Shaping a nanobody interface against a PABC domain

The surface covered by the binder was a largely helical patch of a PABC domain-containing protein from Ranunculales. It combined exposed backbone at glycines, several hydrophobic side chains, and the opposite charges of a lysine and a glutamate. The binder was a 126-residue nanobody, and both chains are numbered sequentially. All structures and binding outcomes described here were computed predictions rather than experimental measurements.

Target sequence: MLGEQLYPLVKNIEHDYAGKITGMLLEMDKTEVLHLIESPDALKRKVSEAMDVLQRAGSGTDAADQLGSLSLN

Starting nanobody: QVQLVESGGGLVQAGGSLRLSCAASGRTSSIYAMGWFRQAPGKEREIVGAINWSDGSTYYADSVRGRVTISRDYAQNTVYLQMNSLKPEDTAVYYCAADVIPVKPNGYNFYLYDYWGQGTQVTVSS

A model of the two together, with the target as the first chain:
Amino acid sequence: MLGEQLYPLVKNIEHDYAGKITGMLLEMDKTEVLHLIESPDALKRKVSEAMDVLQRAGSGTDAADQLGSLSLN
Amino acid sequence: QVQLVESGGGLVQAGGSLRLSCAASGRTSSIYAMGWFRQAPGKEREIVGAINWSDGSTYYADSVRGRVTISRDYAQNTVYLQMNSLKPEDTAVYYCAADVIPVKPNGYNFYLYDYWGQGTQVTVSS
């Protein structure tokens, strides 16, 4: 239920990782999740924090070799 | 870039047993954990259980605890779900899922899983 409300809001901020970020946010306290649904600025900040965690956990060095060699600075 | 294929679903009588398999292919070295989920008609997809790919530790939802066992075969990149003492309420499509970005080691909501199989139907008749 909360995921169905939260997912489209997260998707508007981080399209490609919307599912994963939604899953991370749903692990928080329900009161905090409800606050994020009602506060766009709070949601943007929390999504940015979650994206930082996800990028560290996902380490893209080996997965990005082909794209990294084409880096377009 | 992980492909998952479930098999072993079918029709079984109440009290019976069934073993599901999930074969992983592609970038399987990235798999951190594998989970089994199920979805009955009109219900949300729910976790059945999960296994950590490196240490083999397992988690089981309360609704199936004591009746299911998850095991793995590293050499074949395959995970199994053994289900015993099946009940009509176990009727569902069963999905295998892979978590390849481990942001929450004890998180089991389905949003956390990155790759999914197409599902296999399990029907338990009385």

In the starting model, the binder engaged this patch mainly through its CDR3 loop. Its D99 and D114 formed salt bridges with target K20, while I101, V103 and L112 rested on the area spanning K20, M24 and L54. Binder N109 and Y111 lay against target G23 and its neighbours. From the framework, E44 hydrogen-bonded to the backbone of target M1, close to the like-charged E4. Each trial altered the working design, meaning the best one found up to that point.

According to the structural model, the first trial, N109→H/L112→Q, greatly decreased binding. Binder N109 had hydrogen-bonded to target E27 and the G23 backbone, while L112 had covered G23, M24 and E27. The variant could not be placed reliably. A bulkier ring at 109 or a polar amide against the methionine could have been responsible.

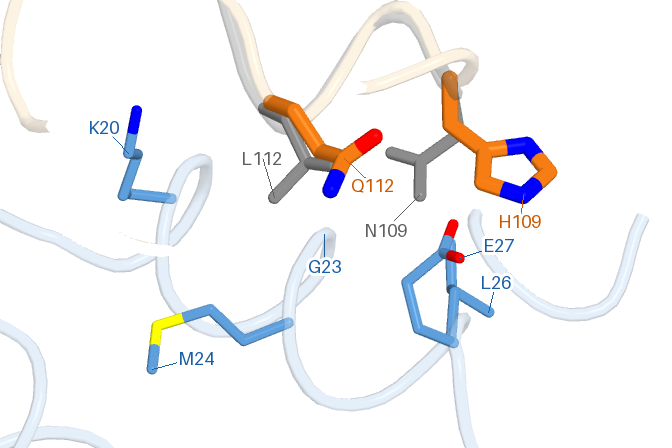
N109→H/L112→Q overlaid on the earlier pose near target G23, M24 and E27, with old side chains gray, new ones orange and target residues blue. Dashes in these pictures mark polar contacts in a single prediction; a bond that most other predictions lack is treated as absent in the text.

The predicted affinity of the N106→T/L112→A variant was far lower than that of the working design. Binder N106 had made no lasting contact, so suspicion fell on removing the leucine from target G23, M24 and E27. However, no dependable pose emerged, and the effects could not be separated.

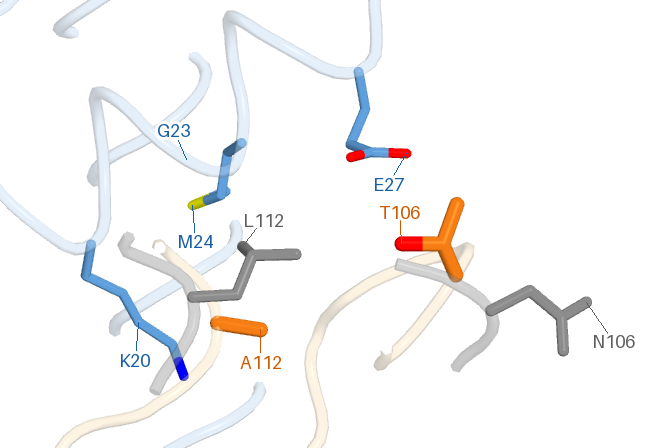
N106→T/L112→A overlaid on the earlier pose beside target K20, G23, M24 and E27.

With L112→V alone, the binder was expected to bind much less readily, and its position became uncertain. Valine is hydrophobic but shorter than leucine and branched nearer the backbone. In this version of the loop, leucine's reach across target G23, M24 and E27 was apparently needed.

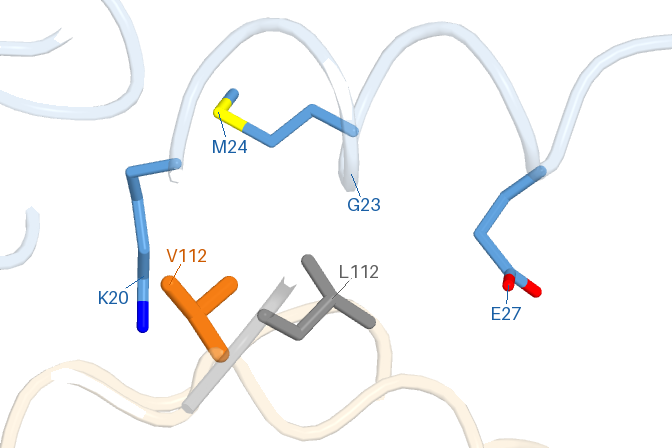
L112→V overlaid on the earlier pose near target G23, M24 and E27.

The computed affinity conferred by N109→Q trailed that of the working design by a wide margin, with no trustworthy pose. Glutamine keeps the amide but carries it one carbon farther out. The hydrogen bonds to target G23 and E27 therefore seemed to depend on asparagine's particular geometry.

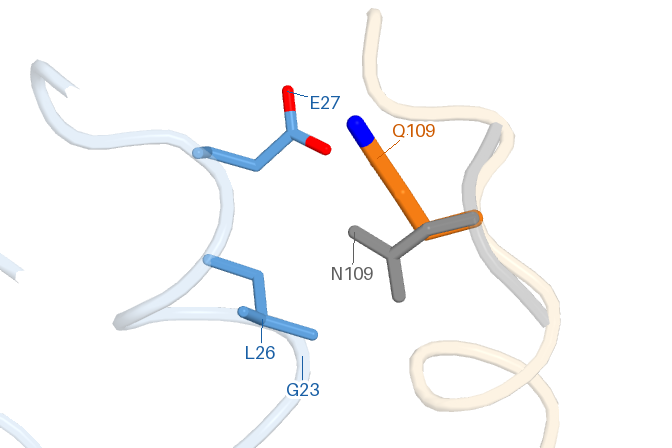
N109→Q overlaid on the earlier pose beside target G23, L26 and E27.

In the model, D99→E/Y111→L sharply decreased binding and left the complex poorly defined. Binder Y111 had hydrogen-bonded to the backbone of target G3 and nestled among G3, Y7, G19, T22, G23 and L26. Glycines let a flat ring approach a helix closely, and leucine offers neither ring nor hydroxyl. Lengthening the acid that paired with target K20 may also have contributed.

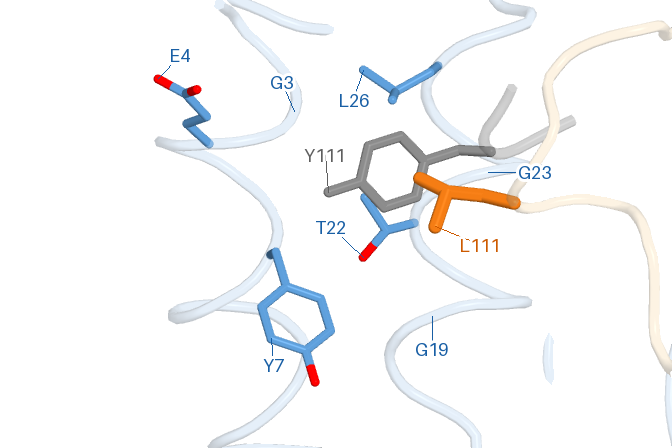
Y111→L among target G3, Y7, G19, T22, G23 and L26.

For the K104→I/Y108→S/L112→A variant, predicted affinity was higher, and it became the working design. Binder K104 had leaned only on target E27, whereas I104 covered K20, G23, M24 and E27 in a shifted pose. A112 gave up the leucine's packing but kept its backbone hydrogen bond to K20, and S108 dropped a marginal contact with E27. The hydrogen bonds from binder E44 to M1 and Y111 to G3 disappeared, as did the packing of D114 on K20. Isoleucine plausibly took over the surface that leucine had vacated, which would explain why a small residue at 112 was now tolerated, although no substitution was isolated.

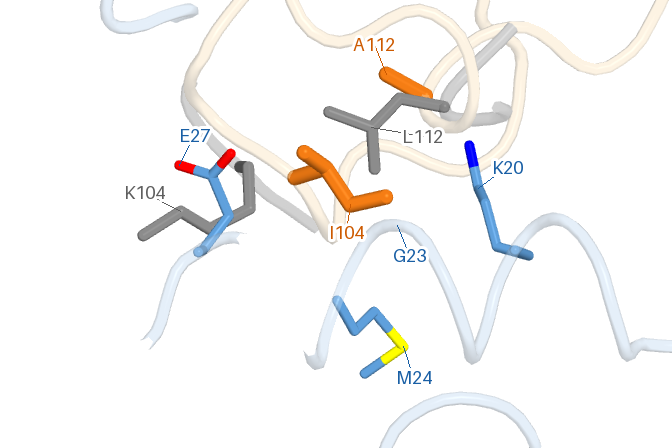
K104→I and L112→A near target K20, G23, M24 and E27, with the old binder overlaid on the new pose.

Carrying P105→T/Y111→D, the binder was predicted to bind far less readily and found no reliable pose. Binder P105 had no persistent target contact. The likelier cause was the exchange of the broad Y111 ring for a short acid, which would be costly to bury near target Y7 and L26.

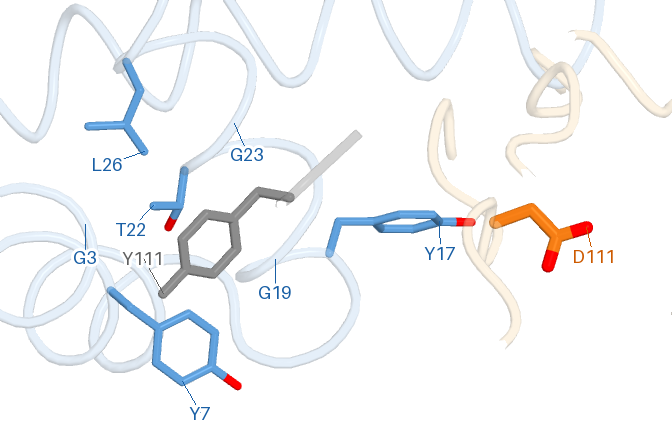
P105→T/Y111→D overlaid on the earlier pose near target Y7, G19, G23 and L26.

The modelled affinity conferred by P105→K/G107→M exceeded that of the working design, and the pair was carried forward. Neither position held a steady contact before or after, so direct interactions did not explain the gain. The pose did shift, and replacing a rigid proline and a flexible glycine may have reshaped the loop. In this design, binder N106 lay against target E27 and hydrogen-bonded to it.

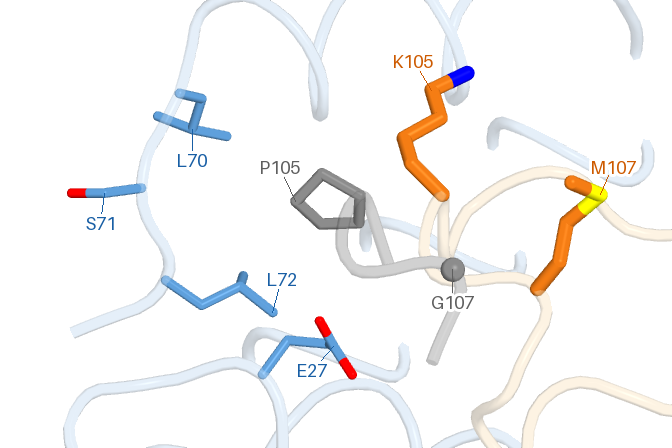
P105→K/G107→M with target E27, L70, S71 and L72.

The model indicated that V103→Y/I104→S/D114→Q greatly decreased binding, leaving no credible placement. Binder V103 had fitted against target K20, M24 and L54, I104 against G23, M24 and E27, and D114 had paired with K20. Crowding by tyrosine, lost hydrophobic cover and a neutralised charge were all possible causes.

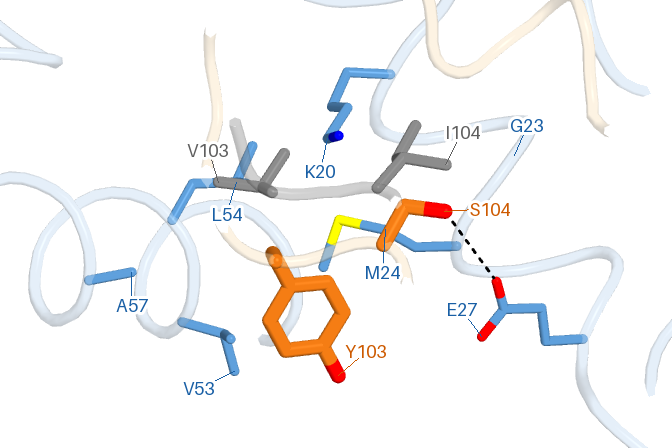
V103→Y/I104→S near target K20, G23, M24, E27 and L54.

The D99→G/D114→L variant had a much lower computed affinity and no settled pose. It removed both binder aspartates that had formed salt bridges with target K20. This suggested that the lysine needed a countercharge, without showing which acid mattered more.

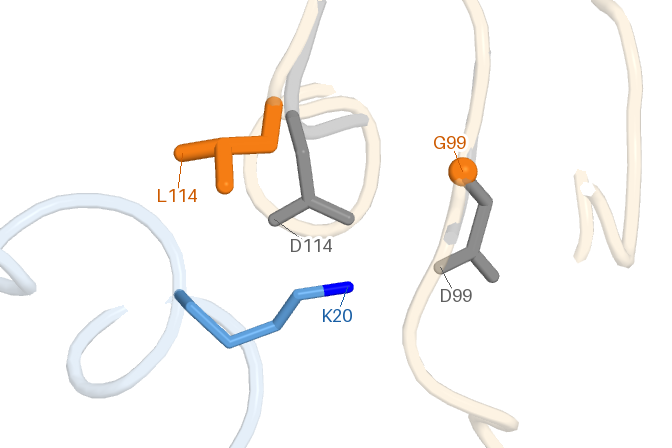
D99→G/D114→L overlaid on the earlier pose around target K20.

Given P102→Q/Y111→E/D114→E, the binder was expected to engage the target far less readily, and it could not be positioned with confidence. Binder P102 had made no regular contact, and E114 kept the charge that had paired with target K20. An acid in the tyrosine's place against G19, G23 and L26 was the most obvious mismatch, though altered loop shape or salt-bridge reach could also have mattered.

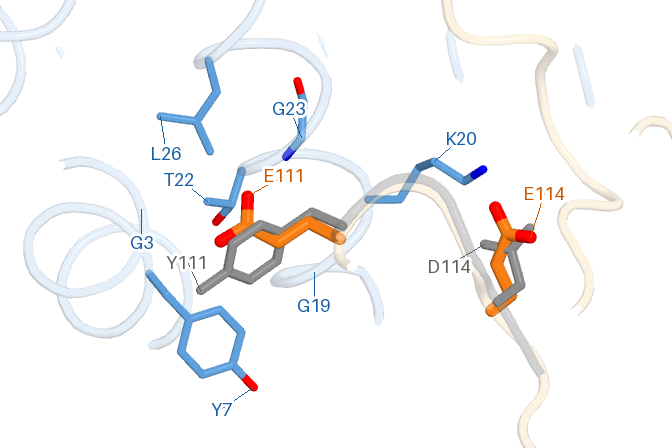
Y111→E/D114→E overlaid on the earlier pose near target Y7, K20, G23 and L26.

With N106→R, predicted affinity trailed that of the working design. The asparagine had touched and hydrogen-bonded to target E27. Arginine kept the packing, formed a salt bridge and a backbone hydrogen bond with E27, and reached the L26 backbone, while binder D114 regained its packing on K20. These contacts did not account for the decline, but ordering a long, flexible side chain may have cost more than it returned.

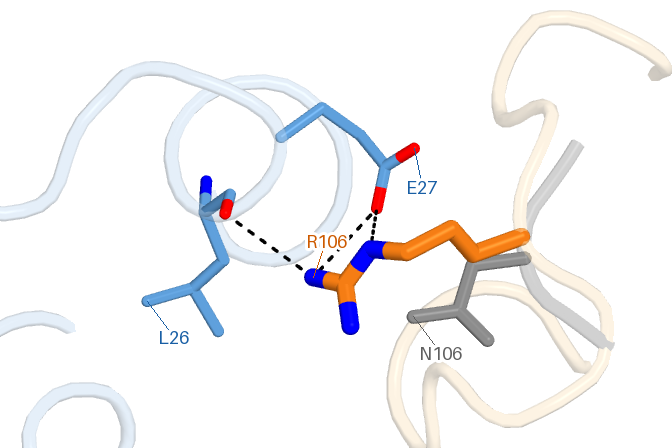
N106→R beside target L26 and E27.

According to the model, N106→S decreased binding. Serine only grazed target E27, losing the asparagine's hydrogen bond and close fit. Together with the arginine result, this suggested that a medium-length amide suited the position.

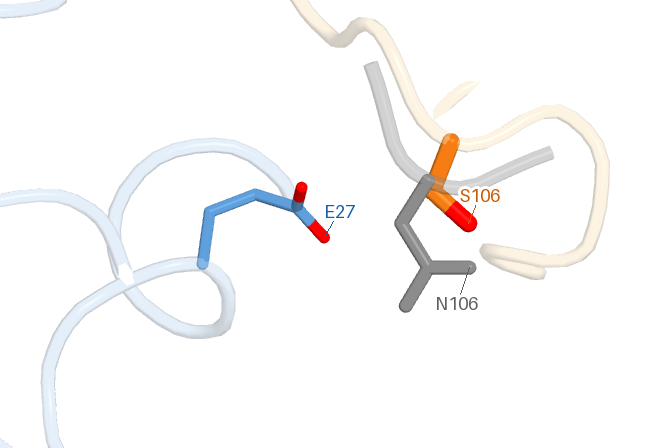
N106→S beside target E27.

The expected affinity of the I104→L/D114→I variant was far lower, and no convincing pose was found. Leucine preserved the hydrophobicity of binder position 104 but changed its branching over target G23, M24 and E27. Isoleucine at 114 could not form the salt bridge with K20, arguably the harsher change, although neither was tested alone.

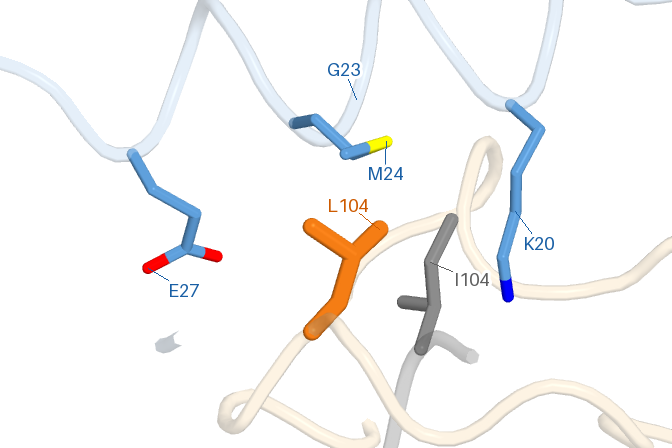
I104→L near target K20, G23, M24 and E27.

Bearing N109→H alone, the binder was predicted to bind much less readily. Histidine held no steady contact, forfeiting the hydrogen bonds to target G23 and E27. Binder N106 lost its packing and original hydrogen bond to E27, and Y111 lost its contact with G3. New hydrogen bonds to E27 from the backbone of K105 and N106, and packing of D114 on K20, did not compensate. The compact asparagine thus appeared to position its neighbours as well.

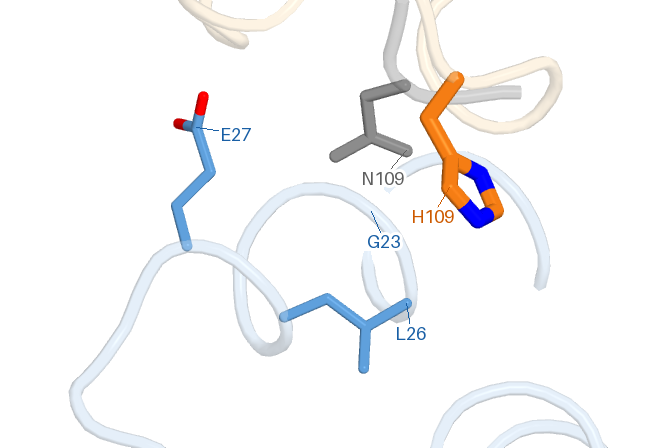
N109→H near target G23, L26 and E27.

The affinity computed for D99→S/N109→K/D114→W fell far behind that of the working design, with no reliable pose. The binder lost its acidic partners for target K20 along with the amide that had linked G23 and E27. A lysine at 109 might in principle have paired with E27, but any such benefit was evidently insufficient.

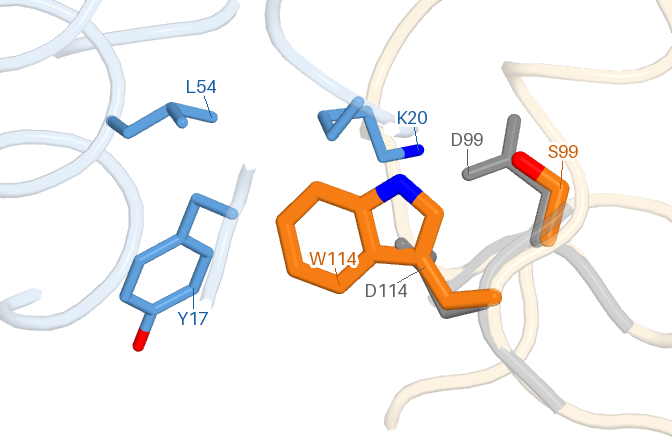
D99→S/D114→W overlaid on the earlier pose near target Y17, K20 and L54.

In the structural model, F110→I increased binding, and it was retained. Neither side chain made a lasting target contact, but the adjacent binder Y111 recovered its hydrogen bond to the backbone of target G3. The smaller residue may therefore have acted indirectly, letting the tyrosine settle more favourably.

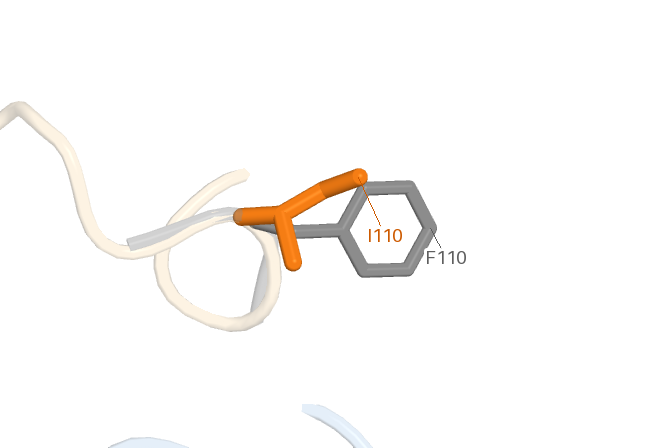
F110→I, with no target residue close enough to be drawn.

The best design overall combined K104→I/P105→K/G107→M/Y108→S/F110→I/L112→A, all in CDR3. It was predicted to bind far better than the starting nanobody, through a confidently modelled interface.

Final nanobody: QVQLVESGGGLVQAGGSLRLSCAASGRTSSIYAMGWFRQAPGKEREIVGAINWSDGSTYYADSVRGRVTISRDYAQNTVYLQMNSLKPEDTAVYYCAADVIPVIKNMSNIYAYDYWGQGTQVTVSS

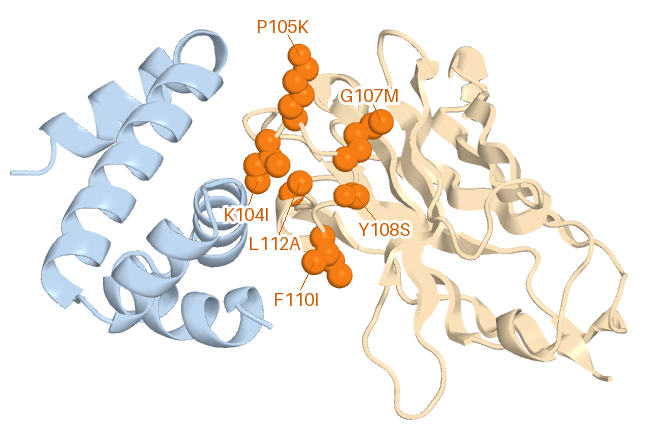
The final complex, with the target pale blue, the binder pale orange and side chains that differ from the start as orange spheres.

Taken together, the predictions favoured a binder that surrounded target K20 with aspartates at 99 and 114 and backbone hydrogen bonds from 101 and 112. They favoured aliphatic side chains at binder positions 101, 103 and 104, covering target Y17, K20, G23, M24 and L54. Alanine at 112 was accepted in designs where I104 covered the same patch. Tyrosine at 111 suited the glycine-rich site beside target Y7 and L26, though it was never replaced alone. Asparagines at 106 and 109 were the preferred partners for target E27, with N109 also holding the G23 backbone.

The changes to avoid, on these predictions, were resizing either asparagine, shortening L112 without other cover for M24, and combinations that removed the tyrosine ring or the acids around K20. Loop positions without steady contacts, such as 105, 107 and 110, offered room for improvement, probably by adjusting how the contacting residues met the target.